The surface covered by this antibody Fv consisted of a loop and its neighbouring helices on a DUF2795 domain-containing protein from the Terrabacteria group. All structures and binding changes were computed by modelling each variant's interface, not measured.

Target sequence: MSETPNPIQLQKYLGGVDYPASRDELIETARKNGAPDDIVDALTNAGADSFDSPTAVSSAVSGS

Starting binder: VH: QVQLVQSGAEVKKPGASVKVSCKASGYTFTDYLINWMRQAPGQGLEWMGWIFPKFDFAKYADKFQGRVTFTLDTSISTAYMELSRLRSDDTAVYYCARSLSYTGTIEAYWGQGTLVTVSS VL: DVVMTQSPLSLPVTLGQPASISCRSSQSLDVSNIGTRLHWYLQKPGQSPQLLIYKASNRFSGVPDRFSGSGSGTDFTLKISRVEAEDVGVYYCMQRLNGTSTFGQGTKLEIK

Predicted complex (target, then binder):
């Protein structure tokens, strides 16, 4: 609802990810970069297990 | 052509700070991480951290946490590394490097290096 | 911390002959079903490091075909099929896990 993560803010916490990357890698990196829980939850609930690019991550989070 | 041009050599006394600049060209500055490394004379490479220019967001290696600060001037596509409370073992060549891919840390494009000498 | 160990540290080679450099990590660098977080750099005398191989086996743009990388887990190898004079320098492996990077201590390749 009102707590849907901003896709731009999502990418802030994914610095240091080398693509292609697994969802587990994204979650671990986001946590280590200090991501808030709503960012981590959005990655956890994304509809794919791996991602070829930052754009693919943003699309998966927004589309799910 | 991706280029990273660094500021010139510096000589500093222990306890001082140094600020090295890294001017980028040939790509969209805000889209890629800038990594910082150093290499002490006759020694190997050491990673210091990165800055994500789009978000002005930095990650520092644990060894340098509290002594190093990465900053930006996006209007001139320039990244800065400032190392404080210098000691003689901070004498090194300092490098900036742009990542291969947007958010990654595979250092594909390197600056020419900046020698910082810390001598009493 | 992930420790990276290179062997040999000094590698004299005759021009035109093959060379092989080993790198071992203290932890697996594999990411399940994705690949490996191991990269190779060359630092020629008086120059900045340059990327050679990323993710264990991928040649960076402009790197000659005589360079190849292989390995997985904790054991990795860089090979030069026919050493040329321009290949002189120090070779570093580097890992990138958990948001940090660690370089090996370097292998100095010289023409004997």
């Amino acid at each position: 609802m009102s707590e849907t993560p901003n896709p731009i803010q999502l990418q802030k916490y994914l610095g240091g990810v080398d693509y292609p990357a697994s969802r587990d890698e994204l979650i671990e990196t986001a946590r280590k970069n200090g991501a808030p829980d709503d960012i981590v939850d959005a990655l956890t609930n994304a509809g794919a297990d791996s991602f070829d690019s930052p754009t693919a991550v943003s699309s998966a989070v927004s589309g799910s | 052509q991706v280029q990273l041009v660094q500021s010139g050599a510096e000589v500093k006394k222990p306890g001082a700070s140094v600020k090295v600049s890294c001017k980028a060209s040939g790509y969209t500055f805000t889209d890629y991480l800038i990594n910082w490394m150093r290499q002490a004379p006759g020694q190997g490479l050491e990673w210091m951290g990165w800055i994500f220019p789009k978000f002005d967001f930095a990650k520092y290696a644990d060894k340098f946490q509290g002594r190093v600060t990465f900053t930006l001037d996006t209007s001139i596509s320039t990244a800065y590394m400032e190392l404080s409370r210098l000691r003689s073992d901070d004498t090194a060549v300092y490098y900036c490097a742009r990542s291969l891919s947007y958010t990654g840390t595979i250092e594909a494009y390197w600056g020419q290096g900046t020698l910082v000498t810390v001598s009493s | 911390d992930v420790v990276m160990t290179q062997s040999p540290l000094s590698l004299p080679v005759t021009l035109g002959q093959p060379a092989s450099i080993s790198c071992r990590s203290s932890q697996s660098l594999d990411v399940s079903n994705i690949g490996t977080r191991l990269h190779w750099y060359l630092q020629k005398p008086g120059q900045s490091p340059q990327l050679l191989i990323y993710k264990a086996s991928n040649r960076f743009s402009g790197v000659p075909d005589r360079f190849s990388g292989s390995g997985s887990g904790t054991d990795f190898t860089l090979k030069i099929s026919r050493v040329e004079a321009e290949d002189v320098g120090v070779y570093y492996c580097m890992q990138r896990l958990n948001g940090t990077s660690t370089f090996g201590q370097g292998t100095k390749l010289e023409i004997k």

Numbering ran sequentially along each chain, without an antibody scheme. Below, binder residues carry VH or VL, and unprefixed residues belong to the target. Each design was built on and compared with the best so far, the parent sequence.

Replacing VH tryptophan 50 with threonine was predicted to strongly disfavor binding. The indole had rested on Gly15, and the variant could not be placed reliably on the target. Glycine leaves the backbone exposed, and a small side chain probably could not cover it.

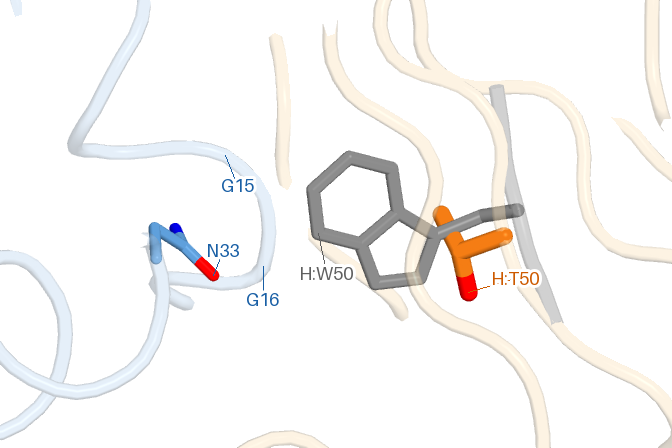
VH tryptophan 50 to threonine, overlaid on the parent's pose near Gly15, Gly16 and Asn33, with the old side chain gray, the new orange and target residues blue. Only one of the repeated predictions is pictured each time, with dashes for its possible hydrogen bonds; a bond that most other predictions lack is treated as absent in the text.

With VL arginine 96 to leucine, modelled binding was essentially unaffected. Both side chains only grazed Gly16 and Asp18, so the arginine apparently gained little from the nearby acid.

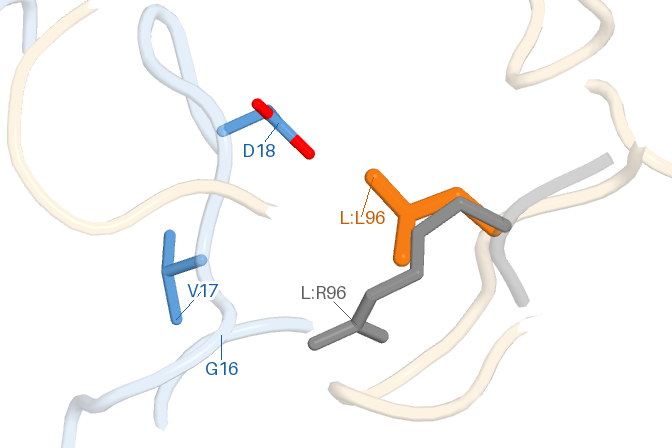
VL arginine 96 to leucine, beside Gly16, Val17 and Asp18.

The VL asparagine 98 to phenylalanine design looked like an improvement in the prediction and became the parent sequence. The ring kept the contacts with Glu28 and Lys32 and also reached Glu25, plausibly covering more of the carbon stems of these charged helix residues.

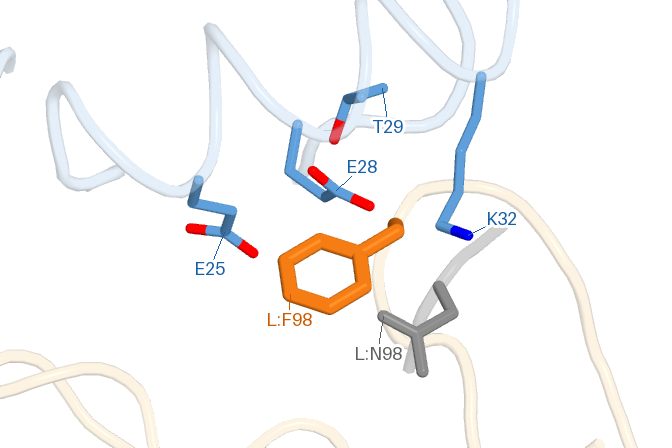
VL asparagine 98 to phenylalanine, with Glu25, Glu28, Thr29 and Lys32.

A design combining VH tyrosine 102 to proline with VL lysine 55 to tyrosine was predicted to enhance affinity, and both replacements were carried forward. VH Pro102 gave up the tyrosine's contact with Pro54, while VL Tyr55 lay against Asp18 instead of hydrogen bonding to the Tyr19 backbone. Proline may have stiffened its loop, but neither replacement could be credited alone.

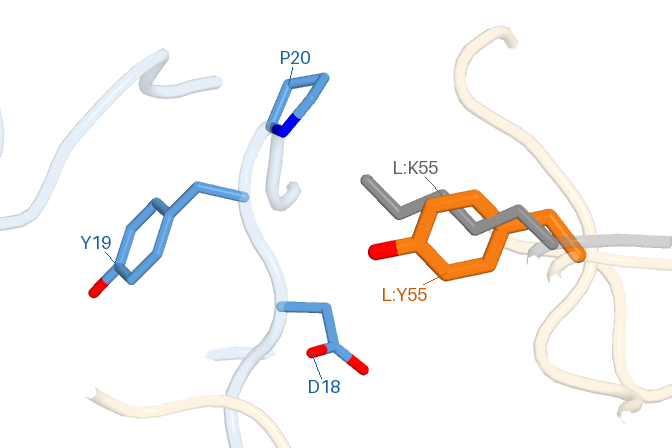
VL lysine 55 to tyrosine, with Asp18, Tyr19 and Pro20.

VL arginine 37 to serine heavily disfavored computed binding. Arginine had hydrogen bonded to the backbone of Asp18 and Pro20 and formed a salt bridge with Glu25, whereas serine held no lasting contact, presumably for lack of reach and charge. VL Val31 also lost Glu25, and VL Ile34 lost Ala21 and Ser22. New contacts with Asp18 from VL Ile34 and VL Tyr55 did not compensate.

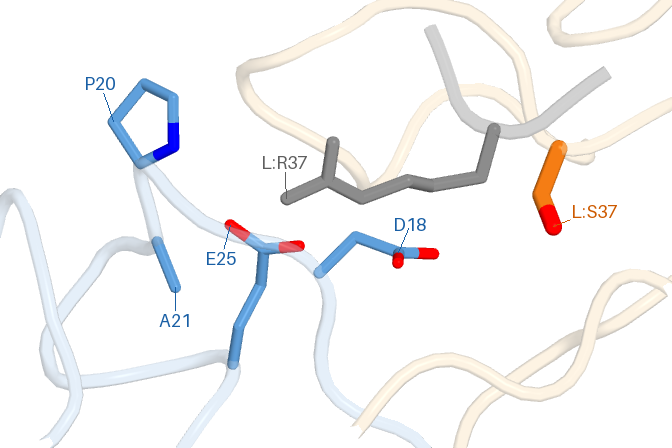
VL arginine 37 to serine, among Asp18, Pro20, Ala21 and Glu25.

As for VL tyrosine 55 to aspartate, predicted binding hardly changed, and tyrosine stayed. The packing against Asp18 disappeared, which suggested that it had contributed little.

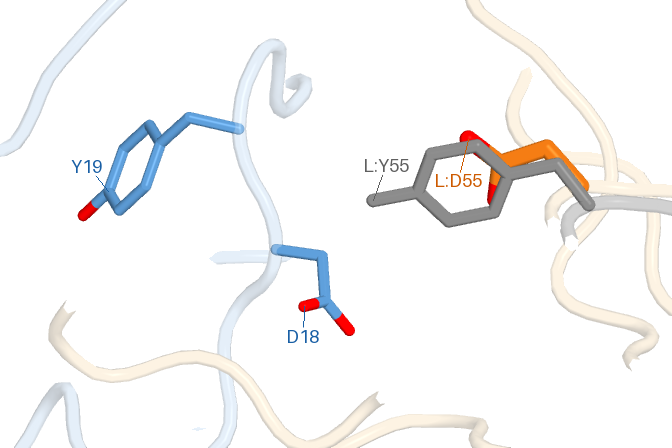
VL tyrosine 55 to aspartate, near Asp18 and Tyr19.

Pairing VH phenylalanine 57 to tyrosine with VL valine 31 to leucine looked like a step backward in the model. VH Tyr57 still lay on Lys12 and Tyr13 but traded packing against Asn33 for a hydrogen bond to its backbone. VL Leu31 touched Glu25 as valine had. Burying a hydroxyl can cost more than its bond repays, although either replacement might have been responsible.

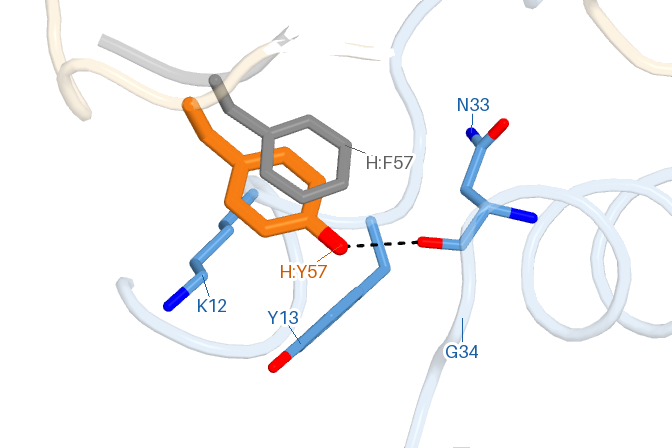
VH phenylalanine 57 to tyrosine, with Lys12, Tyr13, Asn33 and Gly34.

The VH tryptophan 50 to leucine design was computed to lower affinity. Tryptophan had covered Gly15 and Asn33, while leucine merely brushed Gly16. Its neighbours shifted too: VH Phe52 lost Gly15, VH Phe55 lost Lys12, and VH Phe57 exchanged Tyr13 for Gly15. New hydrogen bonds from VH Lys59 to Asn33 and between the VH Thr103 and Tyr19 backbones did not make up the difference. The indole's bulk seemed to organize the surrounding rings.

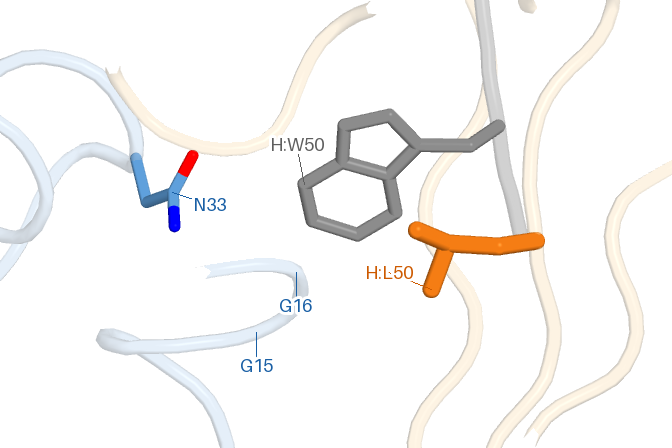
VH tryptophan 50 to leucine, near Gly15, Gly16 and Asn33.

Changing VH phenylalanine 55 to leucine was expected to disfavor binding greatly. Leucine retained Gln11 and Lys12 but no longer reached Ile8. Nearby, VH Trp50 lost Asn33, VH Phe52 lost Gly15 and VH Phe57 lost Tyr13. Hydrophobicity without the ring's length and flat face was apparently insufficient on this helix.

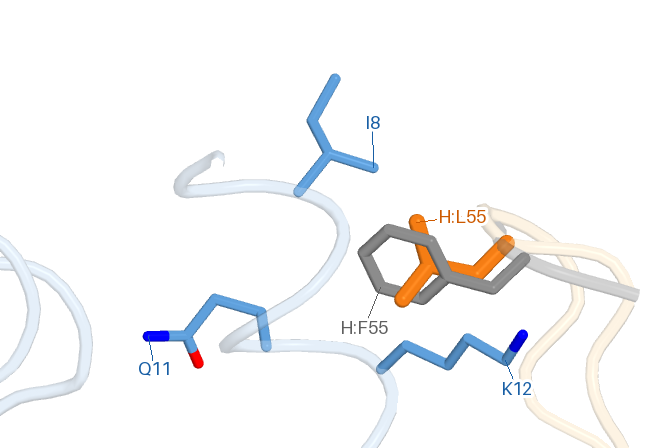
VH phenylalanine 55 to leucine, with Ile8, Gln11 and Lys12.

With VH serine 101 to asparagine and VL arginine 37 to glutamate together, predicted binding suffered. VH position 101 only skimmed Asp18 in either form. VL Glu37 lost arginine's bonds and put a negative charge near Asp18 and Glu25, while neighbouring VL contacts with Ala21, Ser22 and Glu25 vanished again. Losing arginine was the likelier cause, though the contacts did not explain why this pair cost less than serine at VL position 37.

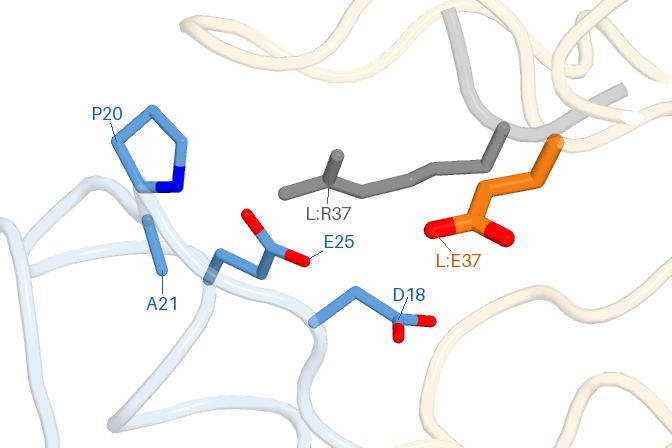
VL arginine 37 to glutamate, among Asp18, Pro20, Ala21 and Glu25.

VH phenylalanine 55 to serine looked, frankly, like a large step backward in predicted binding. The ring had spanned Ile8, Gln11 and Lys12, and without it no dependable arrangement of the complex emerged. A small polar side chain presumably left that patch uncovered.

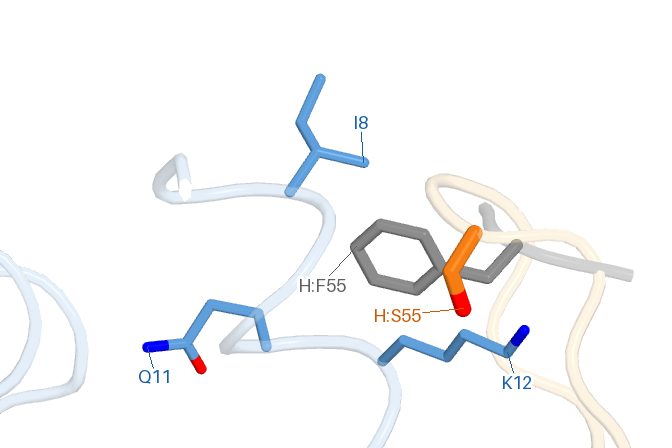
VH phenylalanine 55 to serine, with Ile8, Gln11 and Lys12.

The VL arginine 96 to serine design was modelled as affinity-enhancing and became the parent sequence. Arginine had no persistent target contact by then, and serine only just reached Asp18, so contacts did not explain the gain. Relief of crowding was one possibility, since the larger leucine had also removed the charge, in an earlier parent, without benefit.

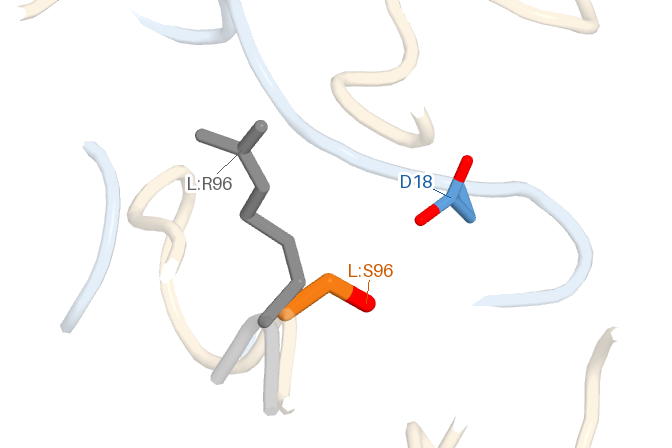
VL arginine 96 to serine, near Asp18.

VH phenylalanine 55 to tyrosine had a roughly neutral influence on computed binding and was not kept. Tyrosine preserved the packing against Ile8, Gln11 and Lys12, supporting the inference that the ring mattered and an added hydroxyl was tolerated.

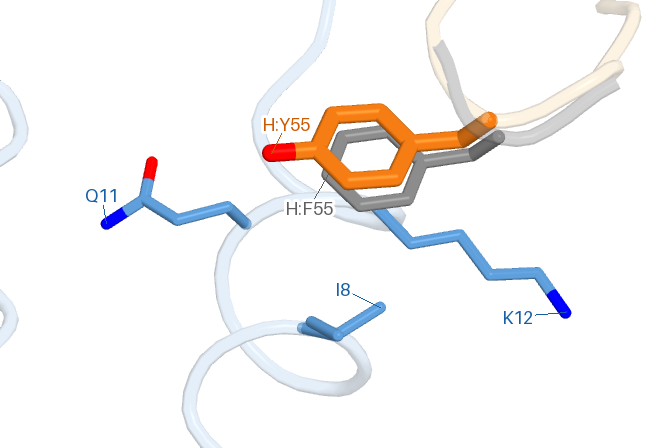
VH phenylalanine 55 to tyrosine, with Ile8, Gln11 and Lys12.

In the case of VH phenylalanine 57 to isoleucine, modelled binding suffered. Isoleucine held Lys12 but lost Tyr13 and Asn33, probably because a branched chain could not span them as the ring had. VH Trp50 also lost Asn33 and VH Thr105 lost Gly16, although VL Val31 gained packing against Ser22 and VL Arg37 against Asp18.

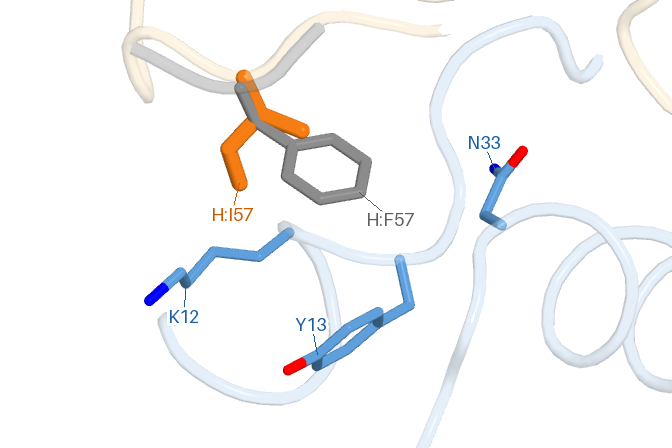
VH phenylalanine 57 to isoleucine, with Lys12, Tyr13 and Asn33.

Combining VH phenylalanine 57 to isoleucine with VL phenylalanine 98 to asparagine looked like a major setback in the prediction. VH Ile57 again held only Lys12, and VL Asn98 kept Glu28 and Lys32 but lost Glu25. The drop exceeded that for isoleucine alone, consistent with a contribution from the VL ring.

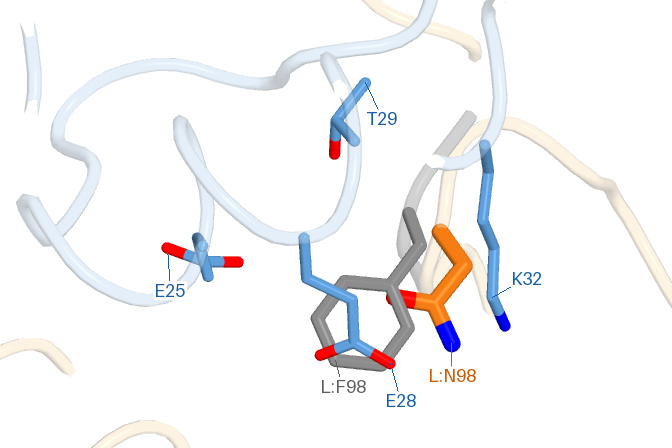
VL phenylalanine 98 to asparagine, with Glu25, Glu28, Thr29 and Lys32.

The VL tyrosine 55 to leucine design was predicted to preserve affinity, and the parent sequence stood. Like aspartate, leucine gave up the Asp18 contact at no evident cost, suggesting a permissive position.

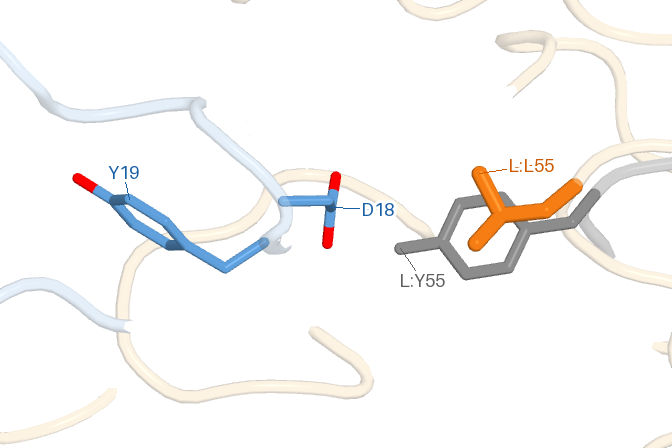
VL tyrosine 55 to leucine, near Asp18 and Tyr19.

VH phenylalanine 57 to leucine sharply disfavored modelled binding. Leucine kept Lys12 and lost Tyr13 and Asn33, again pointing to a need for the ring. These contacts did not explain why it fared worse than isoleucine.

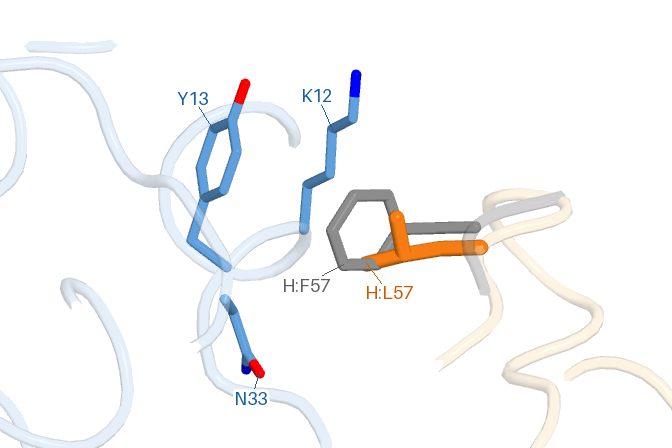
VH phenylalanine 57 to leucine, with Lys12, Tyr13 and Asn33.

The best design overall carried VH tyrosine 102 to proline, VL lysine 55 to tyrosine, VL arginine 96 to serine and VL asparagine 98 to phenylalanine. Its predicted binding was far better than that of the start, and its interface was modelled with confidence.

Final binder: VH: QVQLVQSGAEVKKPGASVKVSCKASGYTFTDYLINWMRQAPGQGLEWMGWIFPKFDFAKYADKFQGRVTFTLDTSISTAYMELSRLRSDDTAVYYCARSLSPTGTIEAYWGQGTLVTVSS VL: DVVMTQSPLSLPVTLGQPASISCRSSQSLDVSNIGTRLHWYLQKPGQSPQLLIYYASNRFSGVPDRFSGSGSGTDFTLKISRVEAEDVGVYYCMQSLFGTSTFGQGTKLEIK

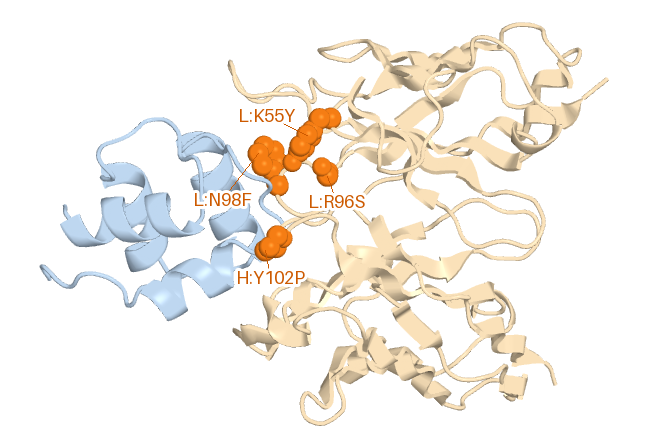
The whole final complex, with the target pale blue, the binder pale orange and side chains that differ from the start as orange spheres.

Taken together, the predictions favored a cluster of aromatic side chains in VH: tryptophan at 50 over Gly15 and Asn33, phenylalanine or tyrosine at 55 across Ile8, Gln11 and Lys12, and phenylalanine at 57 against Lys12, Tyr13 and Asn33. In VL they favored phenylalanine at 98 along Glu25, Glu28 and Lys32, and arginine at 37 to engage both the target's loop backbone and Glu25. VH Thr103 also hydrogen bonded to that loop at Gly16 and Val17, but was never varied.

At the margins, the predictions preferred a small serine at VL position 96 and accepted tyrosine, aspartate or leucine at VL position 55. The changes they argued against were removing or reversing the charge of VL Arg37 and exchanging the key rings for small polar or aliphatic side chains, even seemingly conservative ones such as leucine.